Mutating a minibinder against nigroxin A

The target is the basic phospholipase A2 nigroxin A from Micrurus nigrocinctus.

Target sequence: NLYQLKNMIKCTNTRHWVSFTNYGCYCGYGGSGTPVDELDKCCQVHDKCYDTAKHVCKCSPSMTMYSYDCSEGKLTCKDNNTKCKDFVCNCDRTAALCFAKAPYNNKNFKIDPTKGCQ

Starting binder sequence: QTLTEQLFQILEEYKDSTFEEALEAIADFLRRKGLHRFERKVRNARSKSDLEAFFVFYSDEIDAAQ

All structures and binding effects described here are computed predictions, not measurements.

Round 1 tries E12M/K15N. In the binder's first helix, E12 packs against and hydrogen-bonds to target T64, while loop residue K15 grazes target M63. Predicted binding is greatly reduced. Both new residues rest on target M63, but the hydrogen bond disappears and binder K48 loses its contact with that methionine. Either mutation could be responsible, and the starting design remains the incumbent.

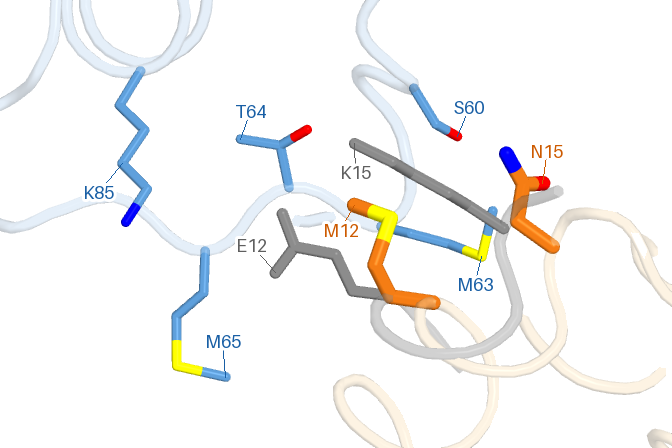
E12M/K15N near target M63 and T64, with old side chains gray, new ones orange and target residues blue. Dashes in these pictures mark polar contacts in a single prediction; some don't hold up in repeat predictions, and the text doesn't count them.

Round 2 makes K48F/S49R in the fourth helix, where K48 lies against target M63 and S49 has no lasting contact. The pair is predicted to strengthen binding and is carried forward. F48 still meets target M63, and R49 now reaches target Y29. A phenyl ring plausibly suits methionine better than a charged lysine does, and arginine can lie along an aromatic ring, but their contributions cannot be separated.

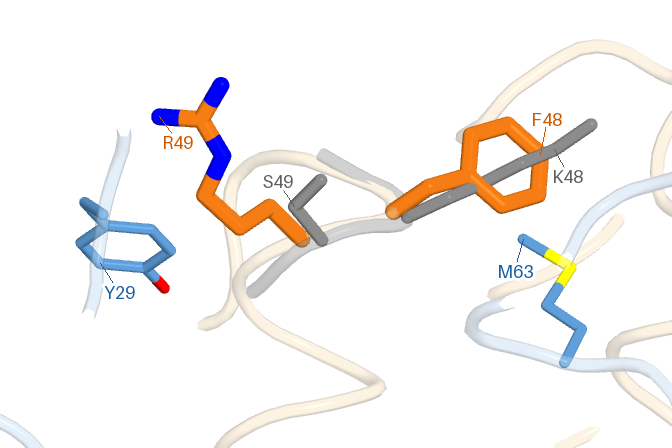
K48F/S49R with target Y29 and M63.

Round 3 tests E12W/F48A. Both old residues touch target M63, and E12 also bonds to target T64. The modelled interface deteriorates sharply, leaving no reliable placement of the binder. Adding bulk on one side of the methionine while removing it on another may spoil the fit.

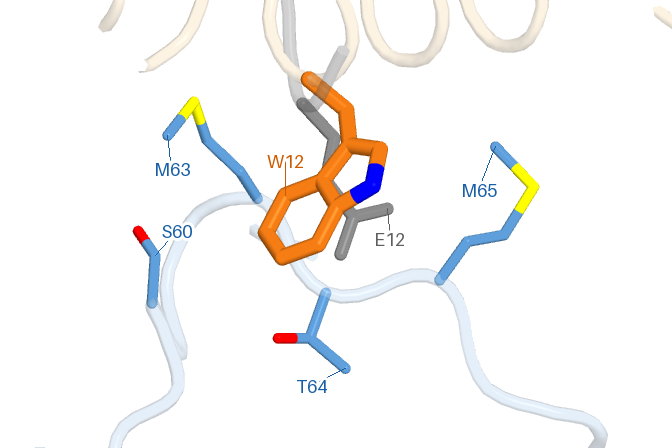
E12W beside target M63, T64 and M65.

Round 4 combines T2D/E12L/E52M. The old side chains hydrogen-bond to target Y3, T64 and S62, respectively. This is a far poorer predicted binder, and its position is uncertain. Leucine and methionine cannot reproduce the glutamates' polar bonds, though no single loss can be blamed.

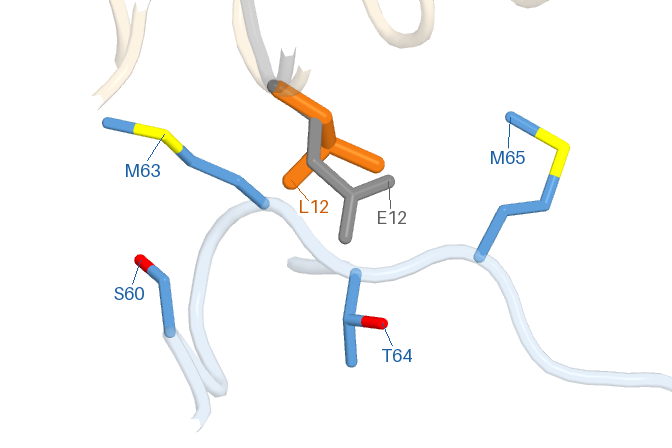
E12L near target M63 and T64, with the variant overlaid on the earlier design's pose.

Round 5 brings F8Y/R49I/D60E. Binder F8 sits against target N1, Y3 and M63, R49 meets target Y29, and D60 forms salt bridges with target K6 and K10. The set is predicted to weaken binding greatly, and no dependable complex emerges. An added hydroxyl or a longer acid might disturb a close fit, as might the branched isoleucine.

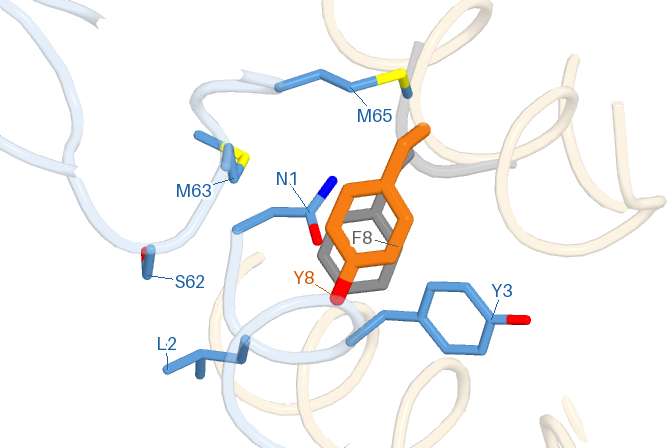
F8Y among target N1, Y3 and M63.

In round 6, Q1Y/F8N/R49I changes the same phenylalanine and arginine, plus Q1, which brushes target M65. Predicted binding falls steeply, with no trustworthy contacts to inspect. Small, polar asparagine probably replaces the ring's packing poorly, but R49I, shared with the previous round, is also a suspect.

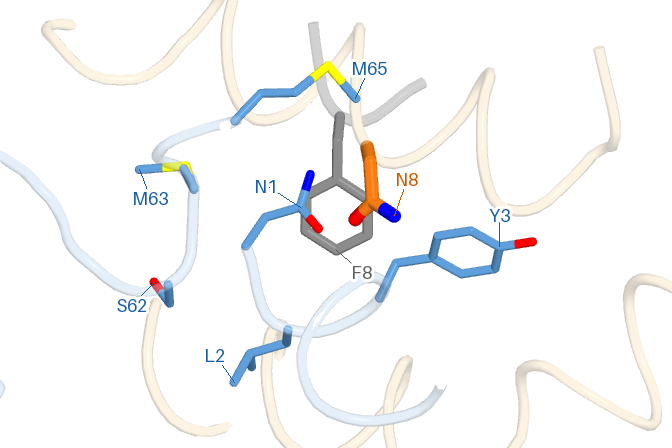
F8N with target N1, Y3 and M63.

Round 7 swaps an amide and an acid through Q9E/E12Q. Binder Q9 skims target M65, while E12 engages target M63 and T64. The result is a much poorer predicted binder. E9 settles against target M65, but Q12 keeps only target M63, which binder F8 no longer touches. Moving the charge may shift how the first helix sits.

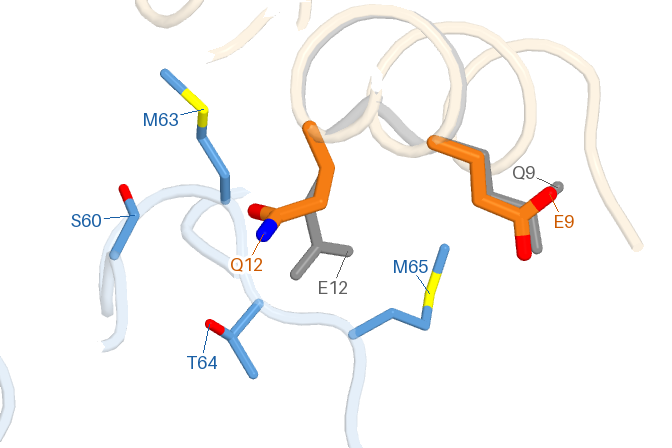
Q9E/E12Q facing target M63, T64 and M65.

Round 8 applies E12L/R49H to the binder's partners for target M63 and T64 and for target Y29. The modelled interface deteriorates severely. H49 retains target Y29, whereas L12 touches only target M63, and binder F8 again loses that methionine. Leucine may be a poor match for the polar edge of this loop, although it is not tested alone.

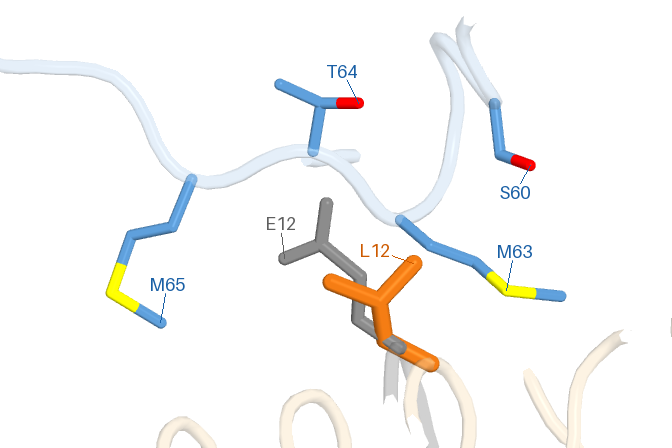
E12L alongside target M63 and T64.

Round 9 introduces F8L/E12H, replacing the ring against target N1, Y3 and M63 and the acid bonded to target T64. Predicted binding is drastically reduced, and the binder cannot be placed with confidence. Altering successive turns of the first helix may disrupt its contact face.

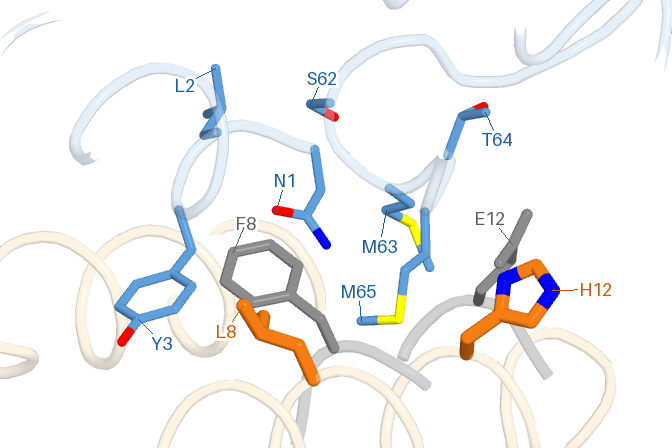
F8L/E12H near target N1, Y3, M63 and T64.

Round 10 tries R49I/D63P. Binder R49 leans on target Y29, and D63 hydrogen-bonds to target Y3. These mutations are predicted to weaken binding severely, and the complex is poorly defined. Proline cannot make that bond and may distort the helix end, though R49I again confounds the reading.

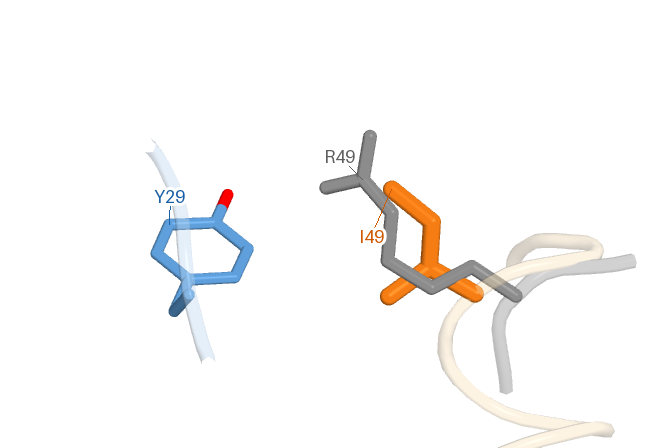
R49I next to target Y29.

Round 11 makes E12M/V56F/D60E. Alongside the acids that meet target T64, K6 and K10, it changes V56, which nestles among target L2, K6 and W17. The variant is a far poorer predicted binder with no credible docking. Phenylalanine may be too large for the space valine fills, but both companion mutations have also appeared in poorer variants.

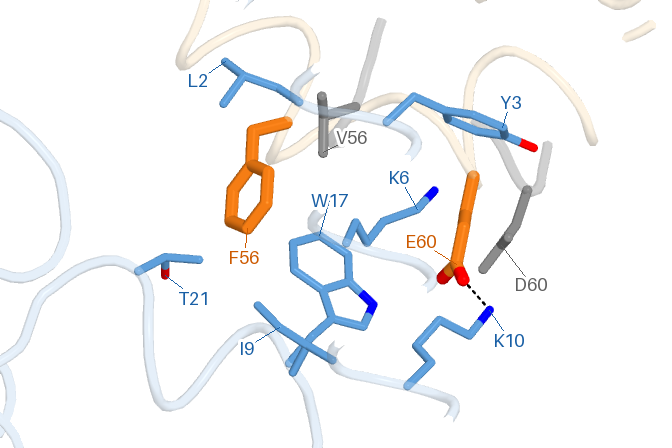
V56F/D60E with target L2, K6, K10 and W17.

Round 12 pairs F8L/E52S. Binder F8 covers target N1, Y3 and M63, and E52 bonds to target S62 while resting on target M63. Predicted binding drops sharply, and the new contacts are unresolved. Both replacements are smaller, so lost reach and packing are plausible causes.

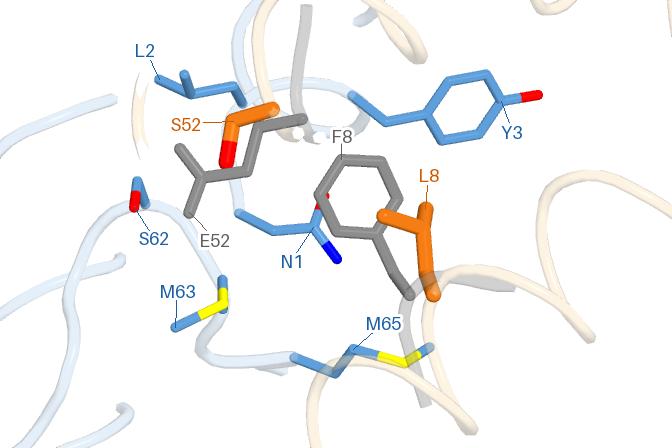
F8L/E52S beside target N1, Y3, S62 and M63.

Round 13 tests L3Y/L30F/Y58H in the binder's first, second and fourth helices. None of the old residues touches the target consistently. Predicted binding is improved, and this design becomes the incumbent. The new residues make no lasting target contact either, so contacts do not explain the gain. An effect on the binder's own fold is possible.

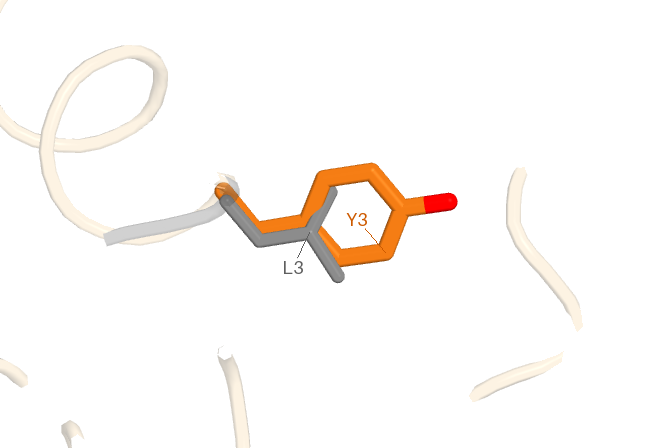
Binder mutation L3Y, with no target residue near enough to draw.

Round 14 uses E12T/E52D. The two glutamates both touch target M63 and bond to target T64 and S62, respectively. The modelled interface deteriorates greatly. D52 keeps its bond, but T12 loses target T64 and only grazes target M63, from which binder D52 and F48 both separate. This suggests that packing around the methionine matters, and that a shorter acid with the same bond does not guarantee it.

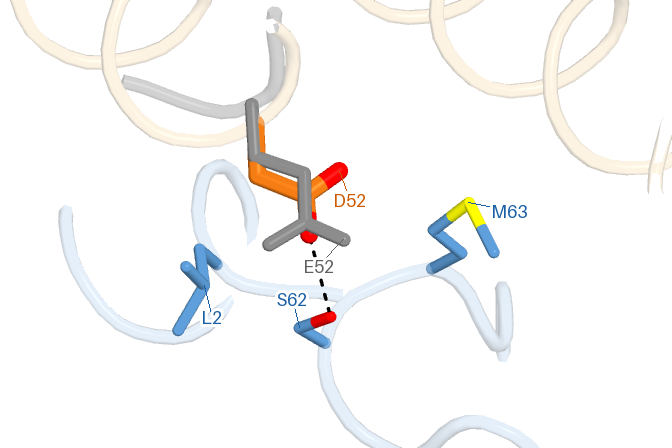
E52D near target L2, S62 and M63.

Round 15 brings E5G/F8I/S59A. All three old residues touch target Y3; E5 also meets target M65, F8 meets target N1, and S59 hydrogen-bonds to target K6. Predicted binding is far weaker, with no settled arrangement of the partners. The mutations probably strip away much of the tyrosine's cradle, and glycine may loosen the helix too.

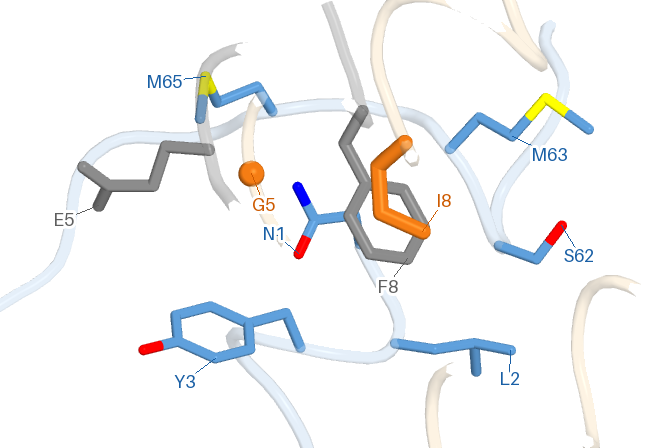
E5G/F8I around target N1, Y3 and M65.

Round 16 introduces R49E/F57D/A65E. Binder R49 contacts target Y29, F57 lies on target W17 and T21, and A65 has no regular partner. This is a poorer predicted binder. E49 and E65 make no sustained contact, and D57 merely brushes target W17. A short, charged group that prefers water is probably a poor substitute for a ring against tryptophan, though the other added acids may contribute.

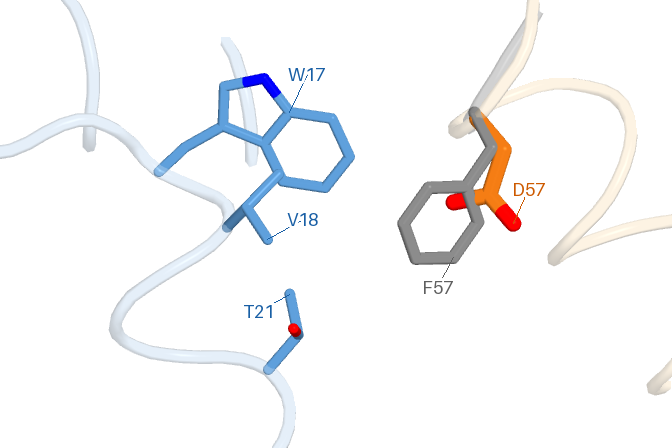
F57D opposite target W17, V18 and T21.

Round 17 combines E12N/R49G/D63N. Binder E12 holds target M63 and T64, R49 touches target Y29, and D63 bonds to target Y3. Predicted binding is essentially unchanged, and the incumbent stays. N63 preserves its bond and N12 still packs against target M63, but their variant lacks the old contacts with target T64 and Y29. Those contacts therefore seem dispensable here, and losing the threonine bond is unlikely to explain the earlier results at position 12 by itself.

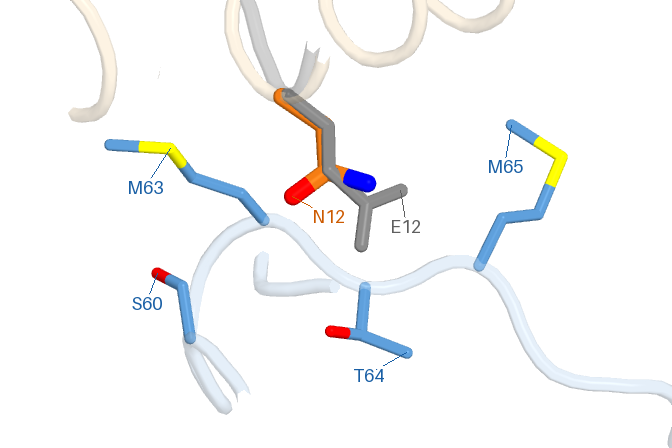
E12N close to target M63 and T64.

Round 18 tries E52F/F57R. Binder E52 engages target S62 and M63, and F57 covers target W17 and T21. The pair is predicted to weaken binding greatly, leaving the binder's placement in doubt. Phenylalanine cannot supply the bond to serine, and arginine brings charge to a largely nonpolar patch; either could account for the loss.

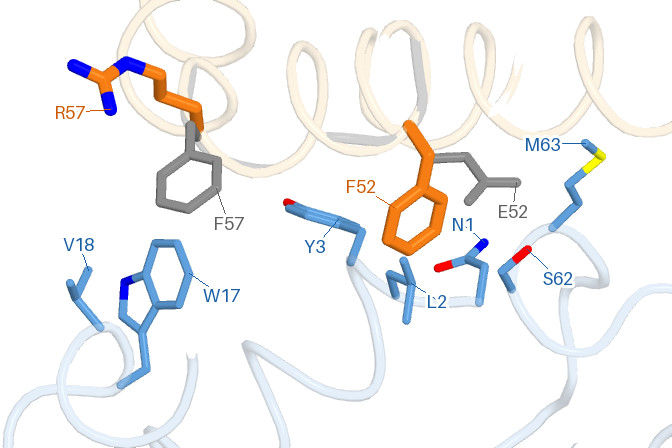
E52F/F57R near target W17, S62 and M63, with the variant overlaid on the earlier design's pose.

The best design comes from round 13. It carries L3Y/L30F/K48F/S49R/Y58H and is a far better predicted binder than the start, with a confidently modelled interface.

Final binder sequence: QTYTEQLFQILEEYKDSTFEEALEAIADFFRRKGLHRFERKVRNARSFRDLEAFFVFHSDEIDAAQ

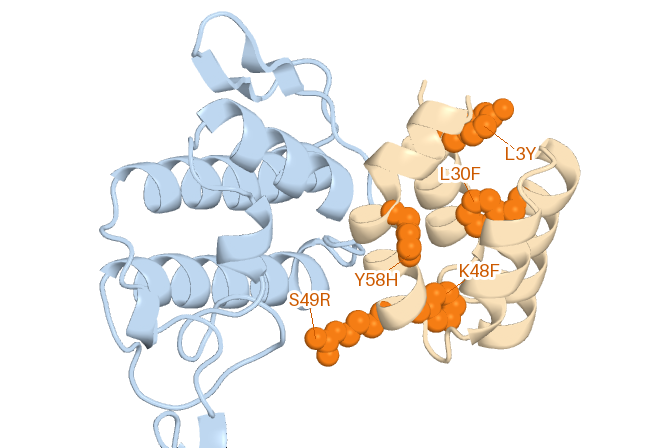
The whole final complex, with the target pale blue, the binder pale orange and side chains that differ from the start as orange spheres.

The predictions favor a binder whose first and fourth helices cover the target's N-terminal region and its loop around M63. Every round changes several residues, so individual preferences remain inferences. Around target Y3, they favor phenylalanine at binder position 8, supported by T4, E5 and S59, with a hydrogen-bonding aspartate or asparagine at 63. Around target M63, they favor binder L11 and F48, plus a glutamate at 52 long enough to pack there while bonding to target S62. Binder position 12 suits glutamate, with asparagine tolerated in one combination.

Near target W17, the predictions favor a compact valine at binder position 56 and an aromatic ring at 57, with aspartate at 60 paired to target K6. Arginine at 49 reaches target Y29 but appears optional. The changes to avoid are replacing binder F8, putting hydrophobic side chains at 12, shortening or removing the acid at 52, adding bulk at 56 or charge at 57, and placing isoleucine at 49 or proline at 63.